Student: The target is a bacterial cold shock domain-containing protein: MQGTIQSIRAERGFGFIRDSEGGDVFFHRSALANPDTFNTLEVGMVVEFEPESGPKGARAAKITVIP

The starting nanobody, numbered sequentially, is: DVQLVESGGGVVQPGGSLRLSCVASGYYFAVYTMGWYRQAPGKEREKVAHITDEGKTDYADSAKGRFTISRDESKNTVYLQMNSLRPEDTAAYYCRAENPYLGRYYWGQGTLVTVSS

The two are predicted to dock like this:
Amino acid sequence: MQGTIQSIRAERGFGFIRDSEGGDVFFHRSALANPDTFNTLEVGMVVEFEPESGPKGARAAKITVIP
Amino acid sequence: DVQLVESGGGVVQPGGSLRLSCVASGYYFAVYTMGWYRQAPGKEREKVAHITDEGKTDYADSAKGRFTISRDESKNTVYLQMNSLRPEDTAAYYCRAENPYLGRYYWGQGTLVTVSS
């Protein structure tokens, strides 16, 4: 699934992706395919991700930035 | 999709109590500011209470000392404990979720509270 990064809270290690249906999807830095790239993320970047259900609600997993 | 489902409304006598519940789905609950609003017939919708993701609460003057907002992260649920109810508390009560990082708001469908005298 593709989406666009909408916000990043760097000091808390999370952000939100807007998916193709206009929904907001939470992501944590640990969901990045390469967690070291979290600090290079910017609002407006396009990402590929897998939606995942969990005890705290829906979140993005296996996130990869698309150039 | 963010979905909010309110429950716990009903008919009570003046001086009675009710606990409203709002179950959230389709989002990461732990980072949202949650709130309760109400709308009486012929009136504008008004804030009752807010609770931030860090647990900071804020109450309308009409609710202070009588109503308590709380959240249970394990159940994705926000509560409004309403004590010492008055006929003027009669309204439809709505749950609202705010994503402060996106500036977006989501509303539930409401639950009716009637305080009969």

Tutor: Every structure and every effect on binding here comes from computation, not from experiment.

Student: Should I prioritize a binder with asparagine in place of Tyr27, tryptophan in place of Tyr28 and tyrosine in place of Asn99?

Tutor: No, predicted binding falls. Neither this candidate nor the starting design docks convincingly, so contacts cannot explain the drop. The start remains our baseline.

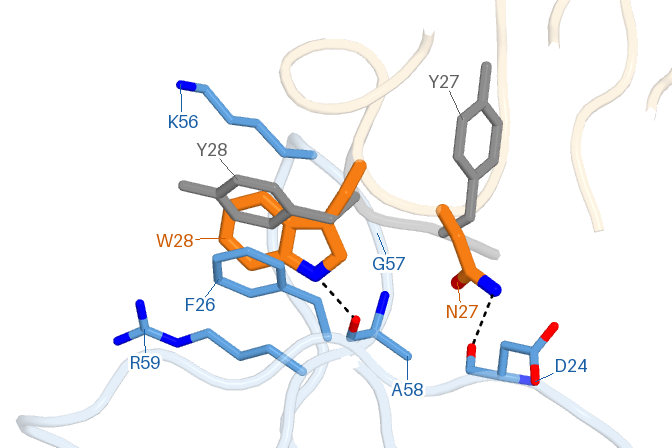
Binder substitutions Tyr28 to tryptophan and Tyr27 to asparagine near target Phe26 and Lys56, with old side chains gray, new ones orange and target residues blue. The close-ups each come from a single predicted structure, whose polar contacts are dashed; some don't hold up in repeat predictions, and the text doesn't count them.

Student: What's the effect of threonine in place of Tyr32, serine in place of Asp53 and threonine in place of Asn99?

Tutor: Negative, as modelled. These put small hydroxyl side chains into CDR1, CDR2 and CDR3, the three binding loops, but no dependable pose emerges to interpret.

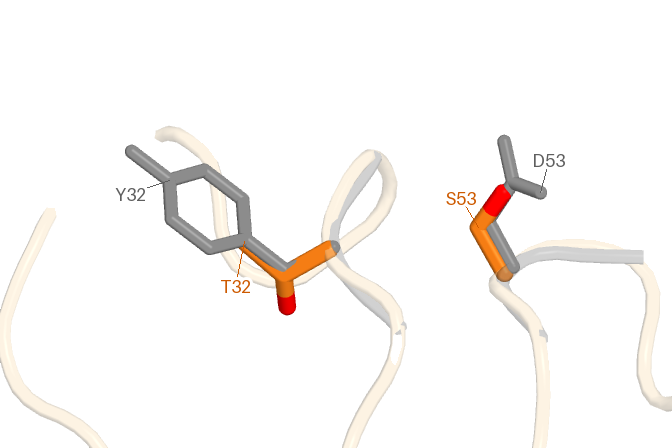
Binder Tyr32 to threonine and Asp53 to serine, with no target residue near enough to draw.

Student: Would ordering asparagine in place of Asp53, arginine in place of Tyr101 and leucine in place of Arg104 give me a better binder?

Tutor: No, a worse one is predicted. CDR2 loses a negative charge and CDR3's positive charge moves, but the placement is too uncertain to say why that hurts.

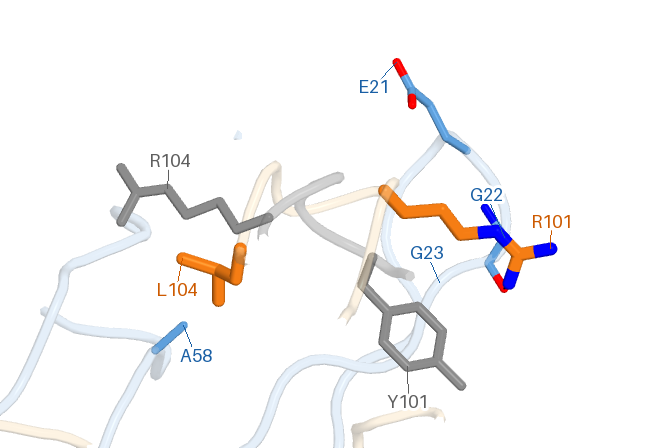
Binder Tyr101 to arginine and Arg104 to leucine near target Glu21, Gly22 and Gly23.

Student: Does tryptophan in place of Tyr28, with glutamine in place of Phe29 and leucine in place of Val31, reduce affinity?

Tutor: No, it greatly raises predicted affinity, and a credible pose appears. In CDR1, Leu31 lies against the target's Phe14, Phe16 and Phe26, an aromatic patch suited to a nonpolar partner. Trp28 makes a backbone-to-backbone hydrogen bond with target Ala58. Gln29 rests on target Phe26 and Gly57 and hydrogen-bonds to the backbone of Lys56 and Ala58. The three share the credit and enter the baseline together.

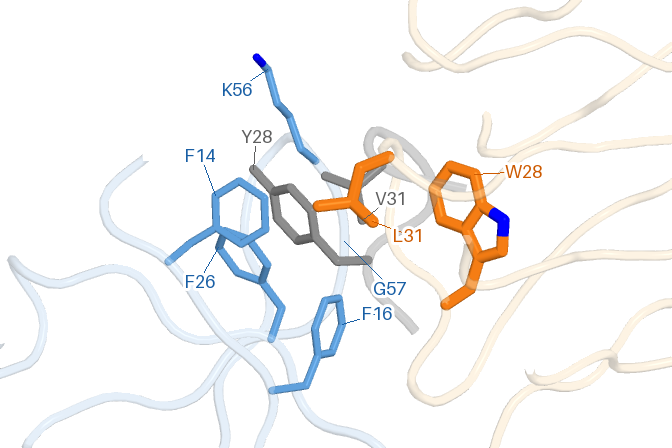
Binder Tyr28 to tryptophan and Val31 to leucine beside target Phe14, Phe16 and Phe26.

Student: Should I prioritize asparagine in place of Tyr27 with threonine in place of Leu31?

Tutor: No, computed binding falls sharply. Tyr27 hydrogen-bonds to target Asp19 and sits against it, Gly23 and Val25, whereas asparagine only grazes them. Of the target's three phenylalanines, Thr31 reaches just Phe26. The smaller side chains seem to leave this pose undersupported, so the baseline stands.

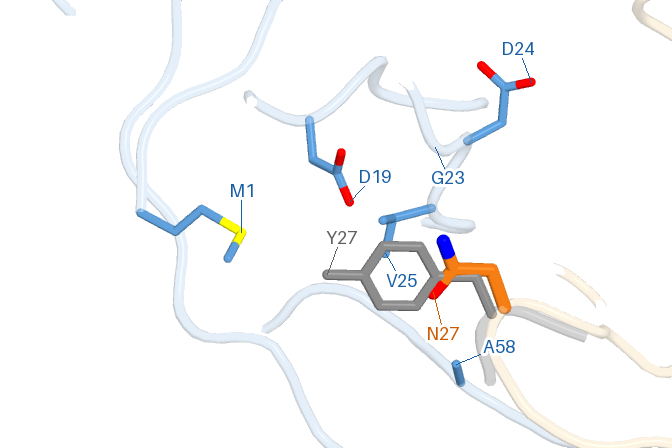
Binder Tyr27 to asparagine near target Asp19, Gly23 and Val25.

Student: What's the effect of asparagine in place of Tyr27 with tyrosine in place of Asn99?

Tutor: Strongly negative, by prediction. In the baseline, Tyr27 engages target Asp19 and CDR3's Asn99 touches target Phe16. With both replaced, the pose becomes unreliable, and I cannot divide the blame.

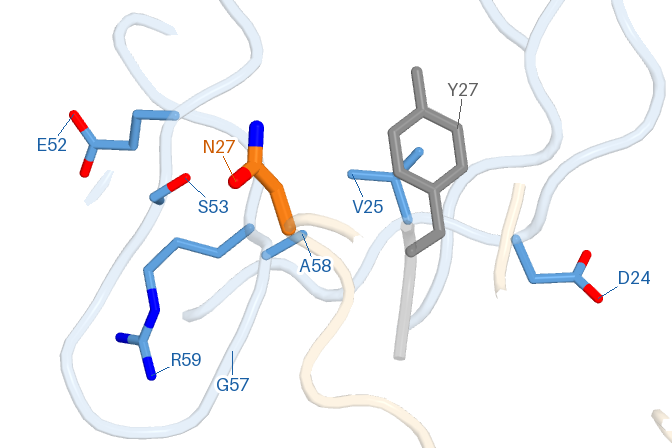
Binder Tyr27 to asparagine, overlaid on the baseline pose near target Asp24, Val25 and Ala58.

Student: Would arginine in place of the binder's Lys56, with tyrosine in place of Asn99, give me a better binder?

Tutor: No, the expected result is much worse, with no trustworthy pose. That CDR2 lysine has no lasting target contact, and arginine keeps its charge. This points tentatively to Tyr99 fitting poorly beside target Phe16 in this baseline's arrangement.

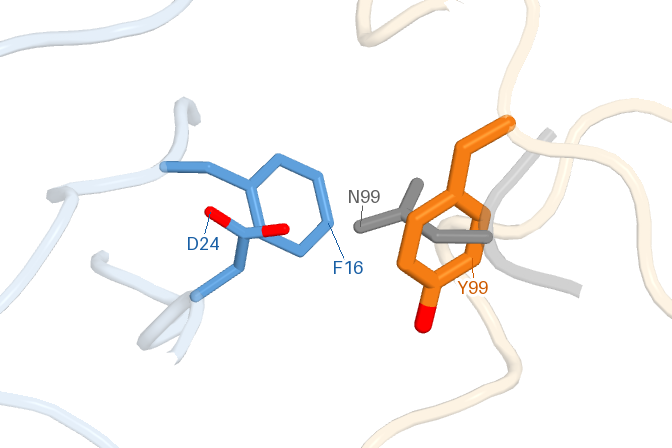
Binder Asn99 to tyrosine near target Phe16 and Asp24.

Student: Does threonine in place of Leu31, with tyrosine in place of Asn99 and glutamate in place of Tyr101, reduce affinity?

Tutor: No, modelled affinity rises, and the pose shifts. Tyr101's contacts with target Arg9, Arg12, Phe14 and Phe16 give way to a salt bridge between Glu101 and Arg9. Tyr99 extends beyond Phe16 to lie against Arg9 and Ser7, hydrogen-bonding to the serine. Thr31 touches all three target phenylalanines, as leucine does.

The binder's Trp28 gains contact with target Phe26 and Lys56, while its Tyr27 lets go of Asp19, Gly23 and Val25. Thr31 and Tyr99 both appear in earlier losing candidates, so their value probably depends on their neighbors and the pose. All three substitutions carry forward.

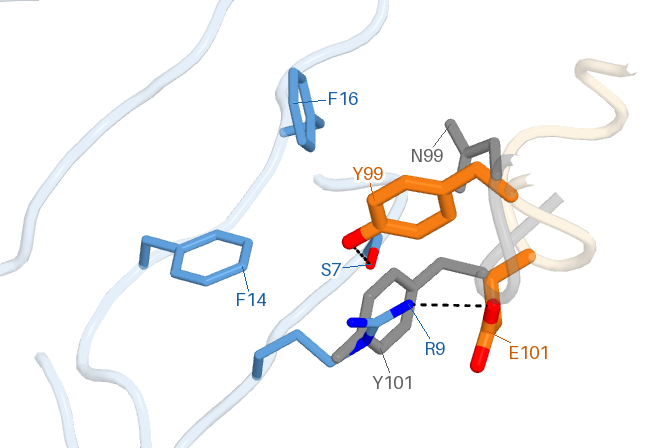
Binder Tyr101 to glutamate and Asn99 to tyrosine beside target Ser7, Arg9, Phe14 and Phe16.

Student: Should I prioritize isoleucine in place of Thr31, aspartate in place of Glu54 and asparagine in place of Tyr99?

Tutor: No, predicted binding drops steeply and the docking turns uncertain. Asparagine lacks the ring that Tyr99 lays across target Ser7, Arg9 and Phe16, a plausible cost in the shifted pose. But isoleucine also adds bulk at the aromatic patch, and aspartate shortens a CDR2 side chain resting on target Arg12, near the like-charged Glu11.

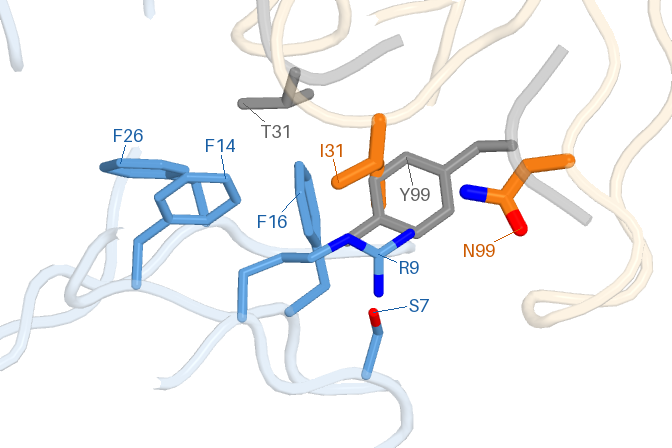
Binder Thr31 to isoleucine and Tyr99 to asparagine near target Ser7, Arg9 and Phe16.

Student: What's the effect of tyrosine in place of Trp28, phenylalanine in place of Gln29 and asparagine in place of Tyr99?

Tutor: Heavily negative in the model, with no settled pose. Gln29 no longer holds any target contact, but Trp28 spans target Phe16, Phe26, Lys56 and Arg59. Shrinking both it and Tyr99 probably uncovers too much of that surface.

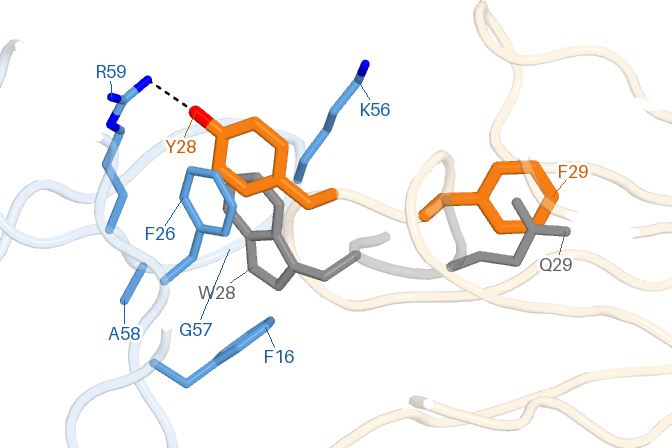
Binder Trp28 to tyrosine and Gln29 to phenylalanine near target Phe16, Phe26 and Lys56.

Student: Would ordering phenylalanine in place of both Tyr27 and Trp28, with arginine in place of Tyr99, improve my binder?

Tutor: No, it is predicted to be far worse and cannot be placed reliably. Tyr27 only brushes target Lys56, so the other positions are likelier causes. Phenylalanine is smaller than tryptophan and has no ring NH to donate a hydrogen bond, while Arg99 could bring positive charge up against target Arg9.

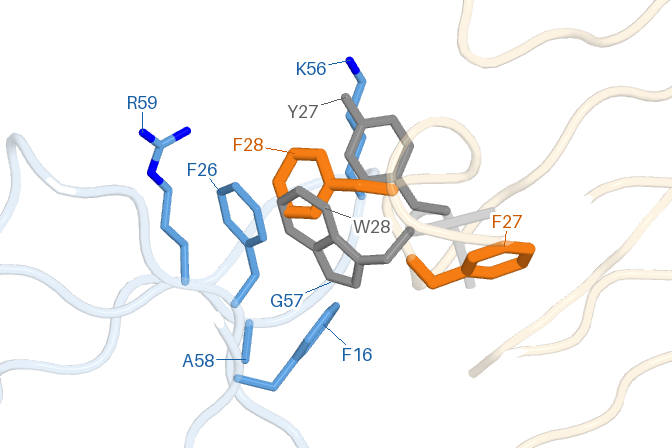
Binder Trp28 and Tyr27, each changed to phenylalanine, near target Phe26, Lys56 and Arg59.

Student: Does asparagine in place of Tyr27, with leucine in place of Gln29, reduce affinity?

Tutor: No, it raises computed affinity, and both join the baseline. Asn27 settles against target Gly57, while Leu29, like the glutamine, makes no persistent contact. Trp28 trades target Arg59 for Gly57. In CDR2, Asp53 loses a backbone hydrogen bond to target Arg12, and Glu54 is no longer close to target Glu11, perhaps easing repulsion.

These contacts explain the gain only partly. Asn27 may be acceptable now because the shifted pose no longer uses Tyr27's hold on target Asp19.

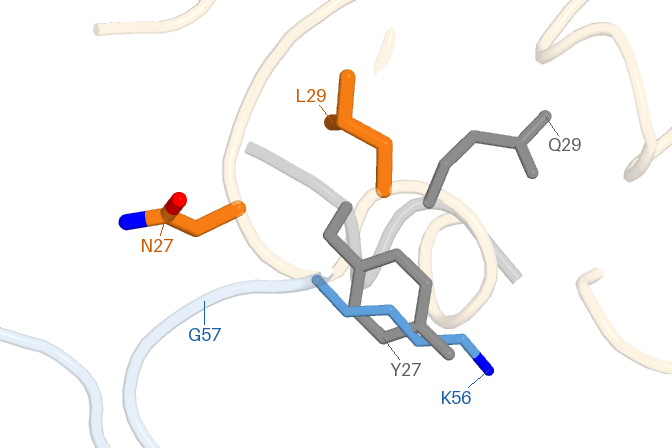
Binder Tyr27 to asparagine and Gln29 to leucine near target Lys56 and Gly57.

Student: Should I prioritize tyrosine in place of Asn27, arginine in place of Tyr99 and aspartate in place of Leu102?

Tutor: No, expected binding falls a long way, leaving no clear pose. CDR3's Leu102 nestles against target Gln6, Ser7, Phe16 and Asp24. Aspartate would swap that nonpolar contact for a charge that Asp24 may repel. Arg99 again risks repulsion from target Arg9, and the contact of Asn27 with Gly57 is at stake too.

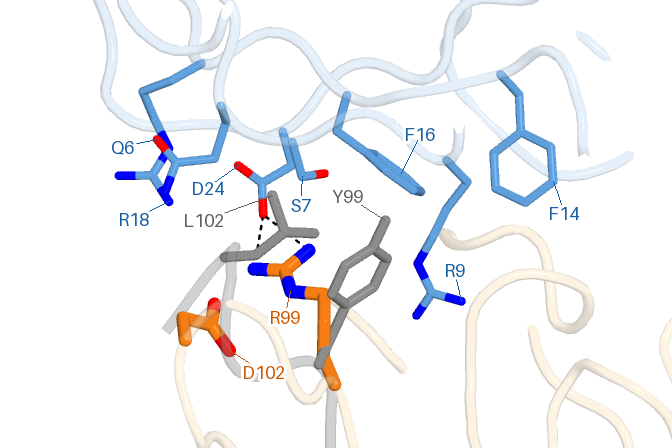
Binder Tyr99 to arginine and Leu102 to aspartate near target Arg9, Phe16 and Asp24.

Student: What's the effect of tyrosine in place of Trp28 with leucine in place of Arg104?

Tutor: Negative, as predicted, though a pose survives. Tyr28 keeps contact with target Phe26 and hydrogen-bonds to the backbone from Lys56 to Ala58, but misses Phe16. Leu104 gives up the arginine's salt bridge to target Asp24 and its hydrogen bond to the Gly22 backbone, and Leu102 slips off target Ser7. Those losses apparently outweigh removing a positive charge near target Arg18 and restoring the Asp53 backbone bond to target Arg12.

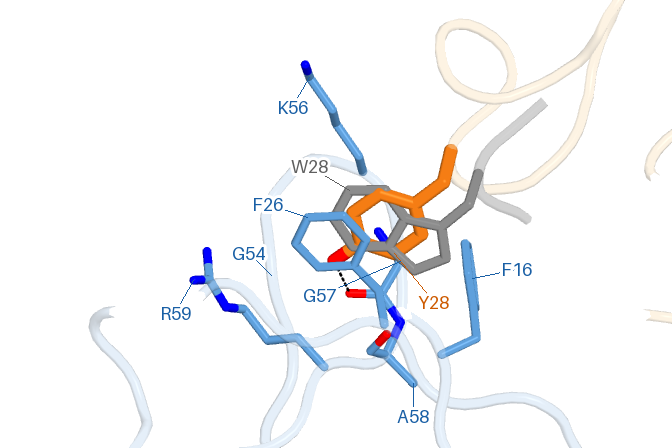
Binder Trp28 to tyrosine among target Phe16, Phe26, Lys56 and Ala58.

Student: Would glutamine in place of Asp53, alanine in place of Glu101 and isoleucine in place of Leu102 give me a better binder?

Tutor: No, a much poorer one in the prediction, with its position unresolved. Asp53 forms salt bridges with target Arg9 and Arg12, and Glu101 with Arg9. Neutral replacements can form neither, which is a likely cause, although isoleucine's different branching may also fit badly beside target Phe16.

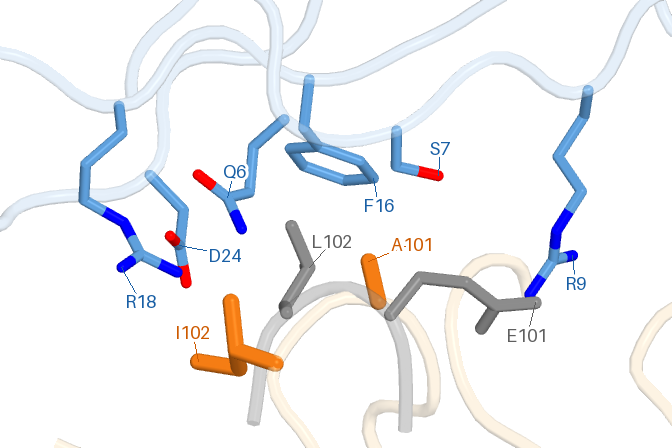
Binder Leu102 to isoleucine and Glu101 to alanine, overlaid on the baseline pose near target Arg9, Phe16 and Asp24.

Student: Does tyrosine in place of Trp28, with asparagine in place of Tyr99, reduce affinity?

Tutor: Yes, modelled affinity drops sharply and no convincing pose remains. Both original rings touch target Phe16. Since a pose survives when Tyr28 is paired with Leu104, losing Tyr99 probably matters here, though neither substitution is tested alone.

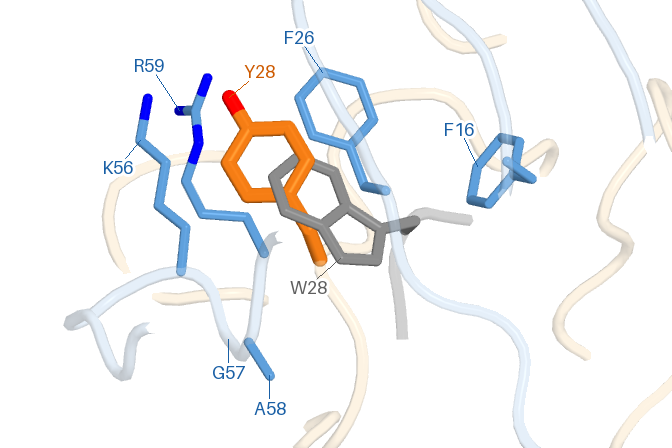
Binder Trp28 to tyrosine near target Phe16, Phe26 and Lys56.

Student: Which design is best overall?

Tutor: The baseline carrying Asn27, Trp28, Leu29, Thr31, Tyr99 and Glu101. It has a confidently modelled interface and far better predicted binding than the start: DVQLVESGGGVVQPGGSLRLSCVASGNWLATYTMGWYRQAPGKEREKVAHITDEGKTDYADSAKGRFTISRDESKNTVYLQMNSLRPEDTAAYYCRAEYPELGRYYWGQGTLVTVSS

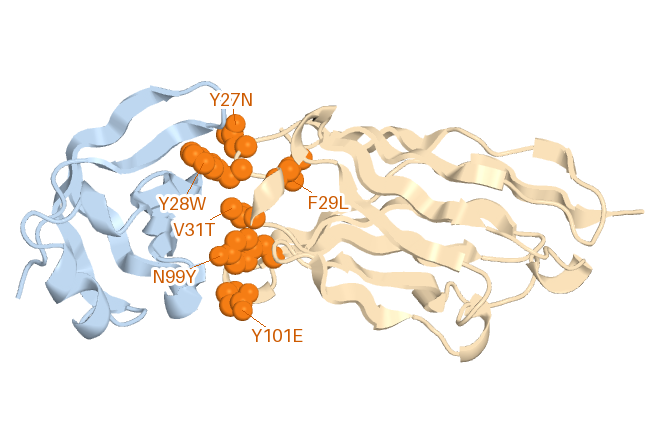
The whole final complex, target pale blue and binder pale orange, with side chains that differ from the start as orange spheres.

Student: What does this target want from a binder?

Tutor: The predictions favor covering its aromatic patch and matching the charges around it. In CDR1, that means tryptophan at 28, reaching target Phe16, Phe26 and the Lys56 to Ala58 backbone, with threonine at 31 against Phe14 and Phe16. Asparagine at 27 and leucine at 29 help as a pair in this pose.

In CDR3, they favor tyrosine at 99 across target Ser7, Arg9 and Phe16, and leucine at 102, whose backbone also hydrogen-bonds to target Arg18. Acidic side chains at 53 and 101 meet the target's Arg9 and Arg12 region, while arginine at 104 pairs with target Asp24.

They disfavor smaller rings at 28, asparagine or arginine at 99 in this pose, aspartate at 102 and removing the salt bridges. All of this is inferred from combined substitutions, so recheck each preference whenever the pose moves.